Student: The target is a lithostathine-like protein from Myotis bats, and our minibinder sits against one of its helices and a neighbouring strand.

Target: RDTMLPPMALPRMSWMLLSCLMLLSQVQGEDTKEESLPKISCPKGSYVFRSHCYALFRTAKTWPDADLTCQKRYSGFLASVLSGAEASFLASLVKNNLNTCDYVWIGLHDPTEGLEPNADGWEWSNRDVMNYSAWEKDPASIPTSGHCGSLSQNSGYLFWKDYNCNEKLAYVCKFKG

Starting binder: QGFNLKDPEELQAFLQLLEMAGVEKAVKEGFDYKKALKEDDPEVMKALKKMFPKEEIEYFKSQ

A model of the two together, with the target as the first chain:
Amino acid sequence: RDTMLPPMALPRMSWMLLSCLMLLSQVQGEDTKEESLPKISCPKGSYVFRSHCYALFRTAKTWPDADLTCQKRYSGFLASVLSGAEASFLASLVKNNLNTCDYVWIGLHDPTEGLEPNADGWEWSNRDVMNYSAWEKDPASIPTSGHCGSLSQNSGYLFWKDYNCNEKLAYVCKFKG
Amino acid sequence: QGFNLKDPEELQAFLQLLEMAGVEKAVKEGFDYKKALKEDDPEVMKALKKMFPKEEIEYFKSQ
Repeated sequence: RDTMLPPMALPRMSWMLLSCLMLLSQVQGEDTKEESLPKISCPKGSYVFRSHCYALFRTAKTWPDADLTCQKRYSGFLASVLSGAEASFLASLVKNNLNTCDYVWIGLHDPTEGLEPNADGWEWSNRDVMNYSAWEKDPASIPTSGHCGSLSQNSGYLFWKDYNCNEKLAYVCKFKG
Repeated sequence: QGFNLKDPEELQAFLQLLEMAGVEKAVKEGFDYKKALKEDDPEVMKALKKMFPKEEIEYFKSQ
């Protein structure tokens, strides 16, 4: 957003100051190549929703191994679900790509393993705020719940099911492209 | 409800889902999604029924 007018008005200005301004402008121009949020280009094989990319993986992994695999991508984690629109998007994406999977990992987990009262230990692996809830059954009402969360085929992948973190499932990564 | 098709970013995601489900015309220039929904375009409706519950489809048609 540099204006071209000021340098033309200062012919007696020190060329050391002009050189410094030109260098800063060049560095900013190089560094500022199109920070265009939320318009992102997602890699081949992944899909865009708002400011994020989503990739699905059929090769089954435990929840921790799946999350580590997602972390290989820029700001990548197992997918959080923060709105009904995002839930609808993910459900449709999973239906089209993982048509035989009873459960698919998302970024839900309870690192307190049920020790926090009222199931308040559940969080997203990417640390997104837990301000949207779509549990198929409230984990606070389940005495022996699993401590990781999945999308349930029985719900059309719209609702969440607690599941054993050591089971190997297909999974969804959410990342920045 | 689900997608707000008046939001350009959600519309983009909606059209991407249609293409993924086999409606390749959904991402081509000139595709009129409103007309397709209003007229129950067979290719579009087949894809939507695969991906969304009936209530959500009616919501899309109401926009």

What does that site offer?

Tutor: The target presents a hydrophobic patch of Tyr47, Phe49, Phe89 and Leu93, bordered by charged Arg50 and polar Ser88, Ser92, Lys95 and Asn96. Every structure and binding effect here is computed, not measured. We compare each mutant with the reference, the best design so far.

Student: What happens with Glu10Asp and Met20Gln together, in the binder's first helix?

Tutor: The pair is predicted to destabilize the complex, and no reliable pose emerges. In the reference, Glu10 forms a salt bridge with target Arg50, while Met20 rests against target Tyr47, Leu93 and Asn96. A shorter acid and a more polar side chain could each cost something, but we cannot separate them.

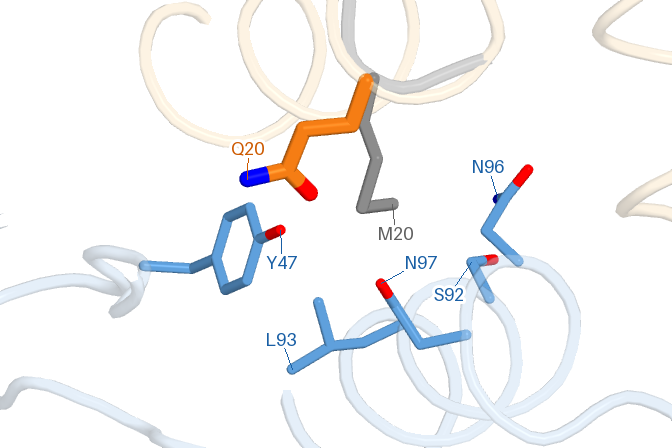
Met20Gln, overlaid on the reference pose near target Tyr47, Leu93 and Asn96, with the old side chain gray, the new one orange and target residues blue. Only one of the repeated predictions is pictured each time, with dashes for its possible hydrogen bonds; some don't hold up in repeat predictions, and the text doesn't count them.

Student: And Gly2Ser, in the binder's opening loop?

Tutor: It is predicted to be harmless, with no real gain. Either residue only grazes target Ala85 and Ser88. Binder Met51 loses its contacts with target Ser92, apparently at little cost. We keep glycine.

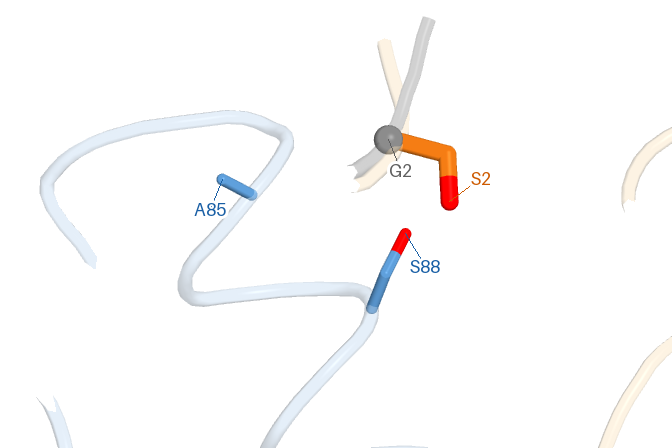
Gly2Ser beside target Ala85 and Ser88.

Student: What about Glu58Ala, in the binder's fourth helix?

Tutor: Predicted affinity is about the same. Neither side chain has a lasting contact with the target, so this charge seems dispensable. The reference stands.

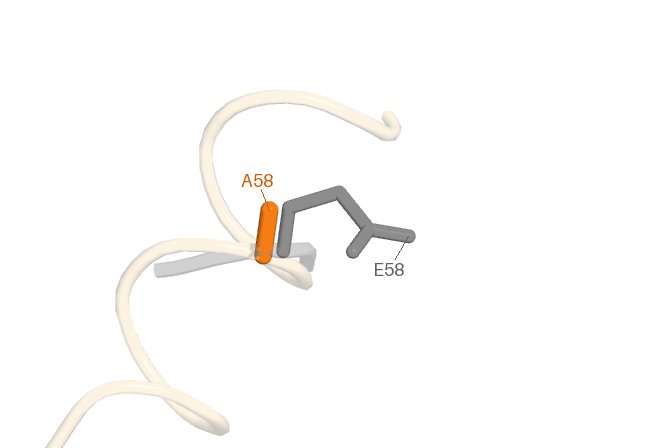
Glu58Ala, with no target residue close enough to draw.

Student: Glu24Lys reverses a charge in a binder loop. How does it fare?

Tutor: The calculation favors it, and this mutant becomes the reference. Neither residue touches the target consistently, so contacts do not explain the gain. Longer-range electrostatics is one possibility.

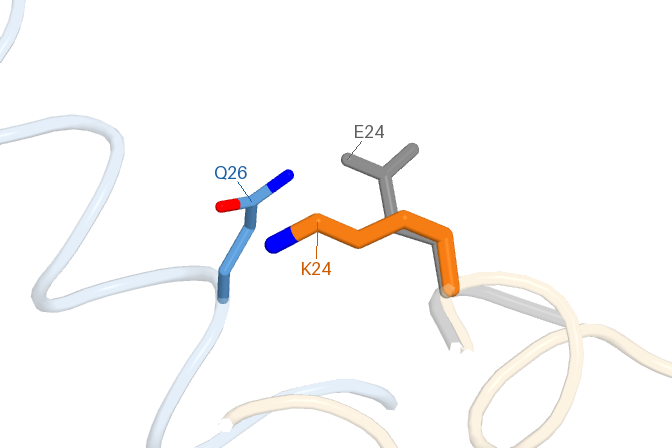
Glu24Lys near target Gln26, with the earlier binder overlaid on the new pose.

Student: What does Ala13Ile do in the first helix?

Tutor: The modelled interface deteriorates sharply, leaving no trustworthy pose. Binder Ala13 nestles against target Phe49 and Phe89. Isoleucine is also hydrophobic, but its branched bulk probably does not fit where a methyl group does.

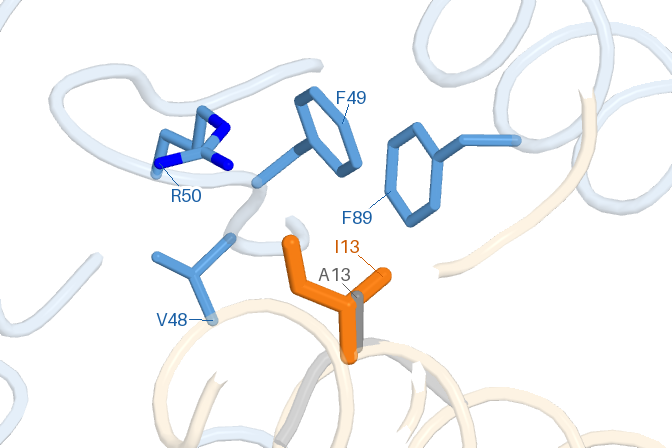
Ala13Ile overlaid on the reference pose, near target Phe49 and Phe89.

Student: And Met51Leu, in the binder's third helix?

Tutor: It is predicted to stabilize the complex greatly, so we carry it forward. Met51 lies against target Ser92 and Asn96, with backbone hydrogen bonds to Ser92 and Lys95. Leucine retains only the Ser92 interactions, and the pose shifts. Binder Leu17 now reaches target Leu93 and binder Lys50 meets target Asn96, while binder Phe52 eases off Ser92. The less flexible leucine may help by seating its neighbours better.

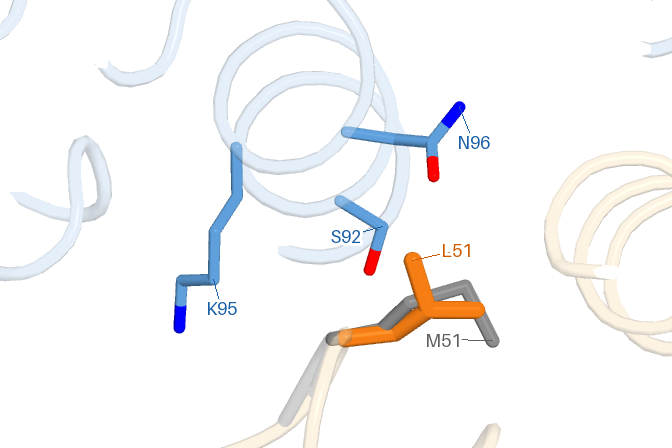
Met51Leu near target Ser92, Lys95 and Asn96, with the earlier binder overlaid on the new pose.

Student: How about Pro53Thr, in the loop just beyond?

Tutor: The calculation is essentially indifferent. Proline leans on target Leu158, whereas threonine only brushes Lys95 and Leu158 in a shifted pose. The proline contact seems nonessential, but the reference stays as it is.

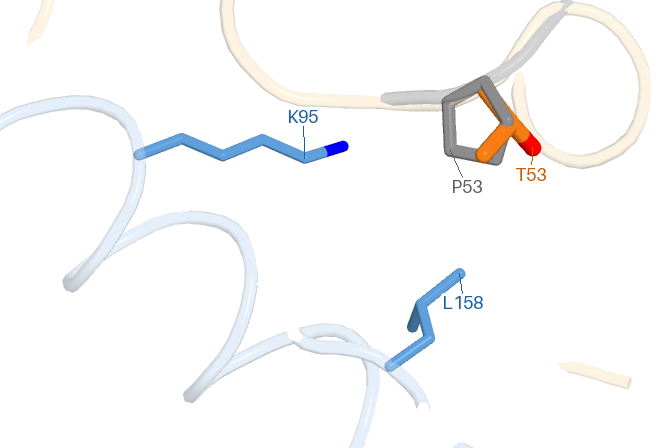
Pro53Thr beside target Lys95 and Leu158.

Student: What does Glu10Asp do alone?

Tutor: Predicted affinity is lower. Aspartate keeps the salt bridge to target Arg50 but loses glutamate's packing against it. The pose moves, binder Glu9 loses its own bridge to Arg50, and binder Phe3 leaves target Ser88. The shorter acid may hold its partner at its neighbours' expense.

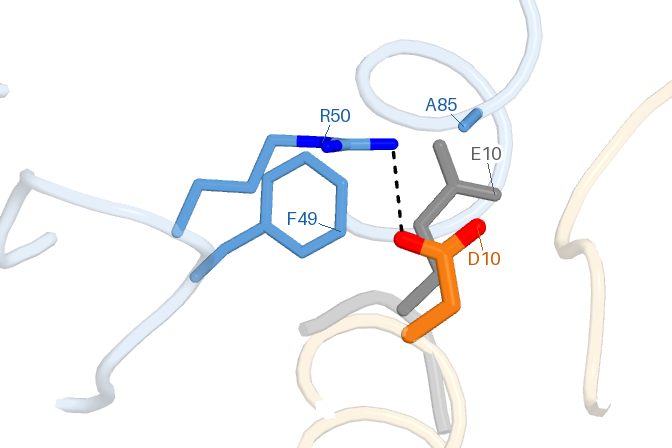
Glu10Asp among target Phe49, Arg50 and Ala85.

Student: Suppose Pro53Thr comes with Phe60Leu, in the fourth helix.

Tutor: The modelled interface improves, and both replacements enter the reference. Thr53 again just skims target Lys95 and Leu158, and neither residue at binder position 60 holds a target contact. As the pose shifts, binder Glu56 gains packing on Leu158, while binder Glu10 gives up packing on Arg50. Since Pro53Thr alone is neutral, Phe60Leu probably contributes, though it may need the threonine.

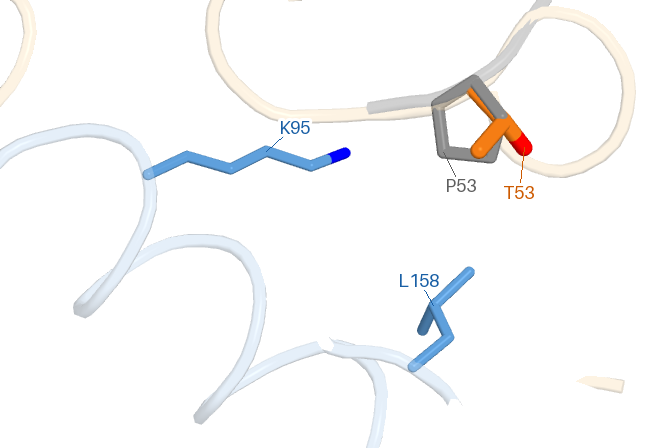
Pro53Thr from the double mutant, beside target Lys95 and Leu158.

Student: And Glu56Asp, in that same helix?

Tutor: That is predicted to be harmful. Glu56 hydrogen-bonds to target Ser88 and lies against Leu158, but aspartate makes only glancing contact with either. The charge is unchanged, so reach is the likely issue.

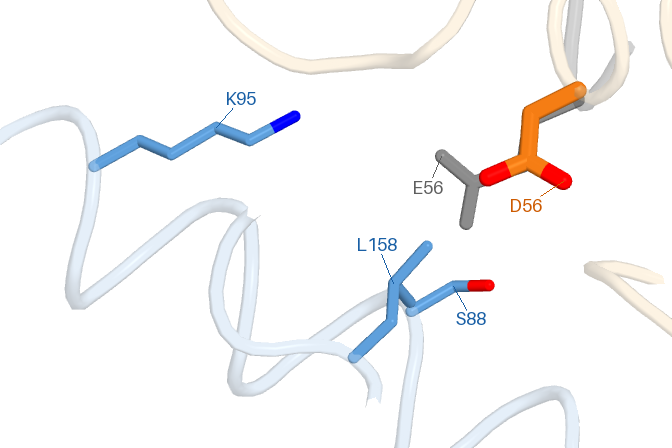
Glu56Asp near target Ser88, Lys95 and Leu158.

Student: What about Glu10Met with Ala13Asp?

Tutor: The calculation strongly disfavors the pair and finds no dependable pose. Binder Glu10 now rests on target Phe49 while bridging to Arg50, and methionine cannot form that bridge. Aspartate at 13 would push a charge against target Phe49 and Phe89. Either could be responsible.

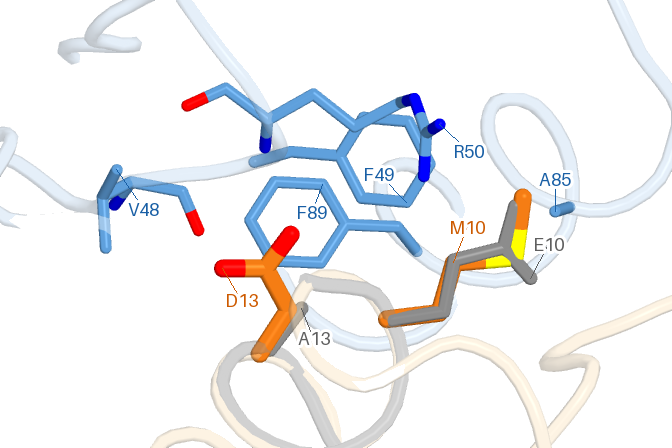
Glu10Met and Ala13Asp overlaid on the reference pose, near target Phe49, Arg50 and Phe89.

Student: How does Phe52Met fare, in the loop after the third helix?

Tutor: Predicted affinity hardly moves. Phenylalanine lightly touches target Ser88, Ser92 and Lys95, and methionine just the latter two, while binder Glu10 regains packing on Arg50. The ring seems optional at this edge, though the reference keeps it.

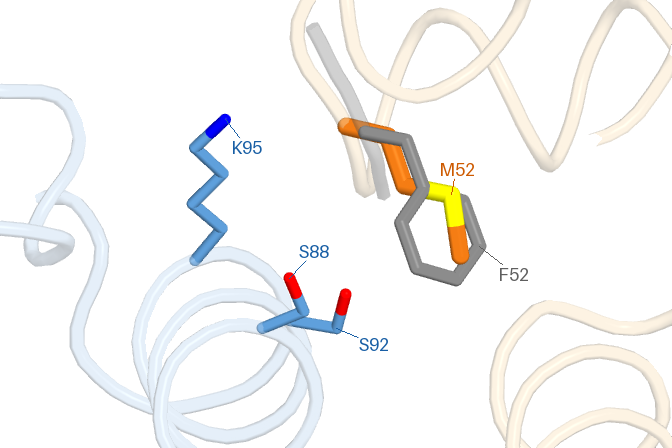
Phe52Met near target Ser88, Ser92 and Lys95.

Student: And Leu17Phe, in the first helix?

Tutor: It is predicted to destabilize the complex severely, with no convincing pose. Binder Leu17 fits against target Phe89, Ser92 and Leu93. A broad, rigid ring probably cannot follow that surface as leucine does.

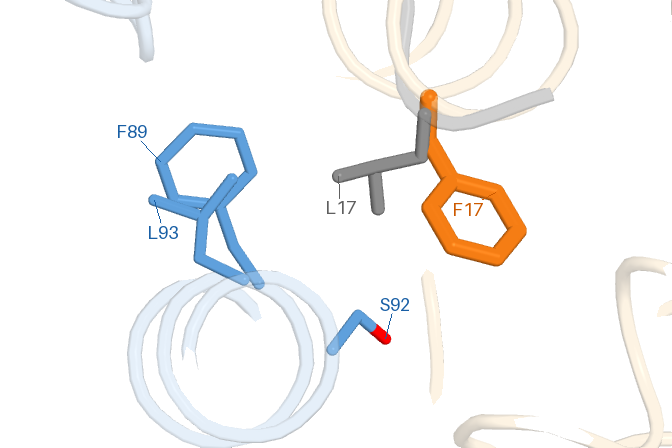
Leu17Phe overlaid on the reference pose, beside target Phe89, Ser92 and Leu93.

Student: What if Leu17Ala is paired with Glu10Asp?

Tutor: Predicted affinity is far lower, and the pose is uncertain. Alanine would leave a gap over target Phe89 and Leu93, and aspartate shortens the reach to Arg50. Glu10Asp alone is milder in an earlier reference, which suggests that losing leucine adds to the cost, but does not prove it.

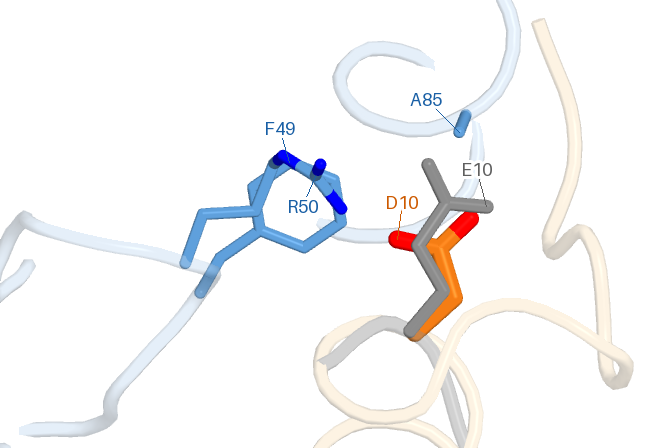
Glu10Asp from the double mutant, overlaid on the reference pose near target Phe49, Arg50 and Ala85.

Student: How about Gln16Phe, also in the first helix?

Tutor: The modelled interface deteriorates badly, and the binder cannot be placed reliably. Gln16 lies along target Tyr47 and Val48 and hydrogen-bonds to the Val48 backbone. Phenylalanine's side chain cannot make that bond and may also crowd the strand.

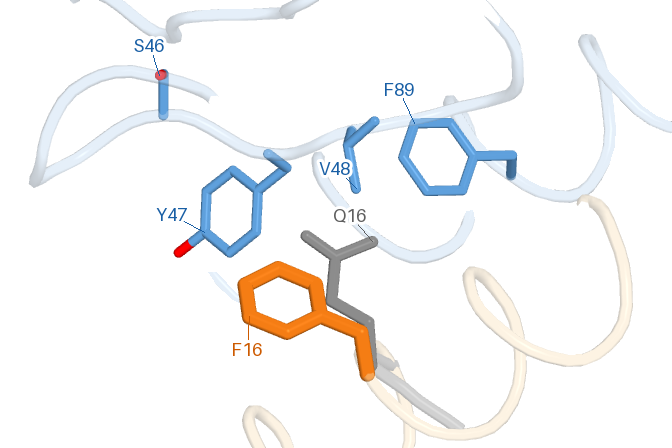
Gln16Phe overlaid on the reference pose, near target Tyr47, Val48 and Phe89.

Student: And Phe3Tyr, in the opening loop?

Tutor: This replacement is predicted to be very harmful, with no credible pose. Binder Phe3 tucks against target Phe49, Ser88 and Phe89. The added hydroxyl may lack room or a hydrogen-bond partner there.

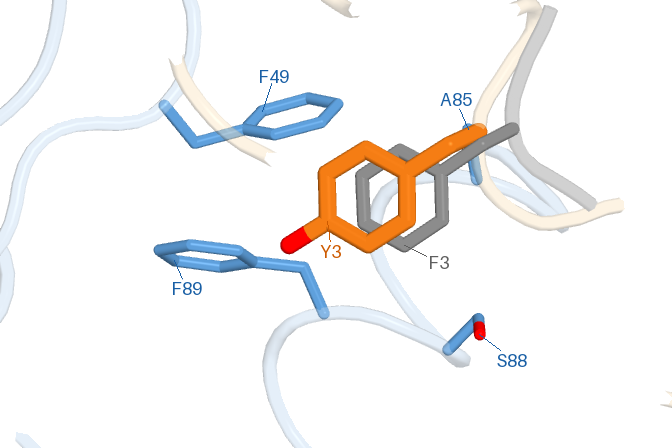
Phe3Tyr overlaid on the reference pose, among target Phe49, Ser88 and Phe89.

Student: Which design comes out best?

Tutor: The one carrying Glu24Lys, Met51Leu, Pro53Thr and Phe60Leu. Its predicted affinity is far higher than the starting binder's, and its interface is modelled with confidence.

Final binder: QGFNLKDPEELQAFLQLLEMAGVKKAVKEGFDYKKALKEDDPEVMKALKKLFTKEEIEYLKSQ

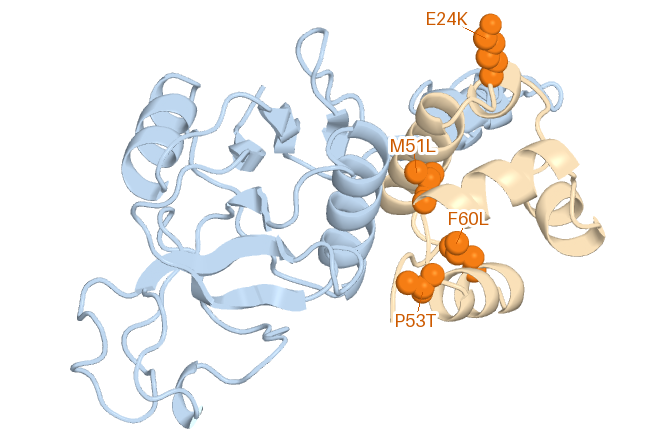
The final complex, with the target pale blue, the binder pale orange and the side chains that differ from the start as orange spheres.

Student: So what does this target want from a binder?

Tutor: The predictions favor closely fitted nonpolar side chains on the target's hydrophobic patch: binder Phe3 and small Ala13 against Phe49 and Phe89, and Leu17 against Phe89 and Leu93. Binder Met20 covers target Tyr47 and Leu93, though it is never varied alone.

Around that patch, they favor binder Gln16 for the target's Val48 backbone, and long acids at 10 and 56 for target Arg50 and Ser88. Binder Asp7 and Glu9 also pair with Arg50. Leucine is preferred to methionine at 51, beside target Ser92, with binder Lys50 bonding to Asn96. Away from the core, Lys24 and the Thr53–Leu60 pair are favored for less clear reasons.

The predictions argue against extra bulk at binder positions 3, 13 and 17, an aromatic ring in place of Gln16, and shortening Glu10 or Glu56.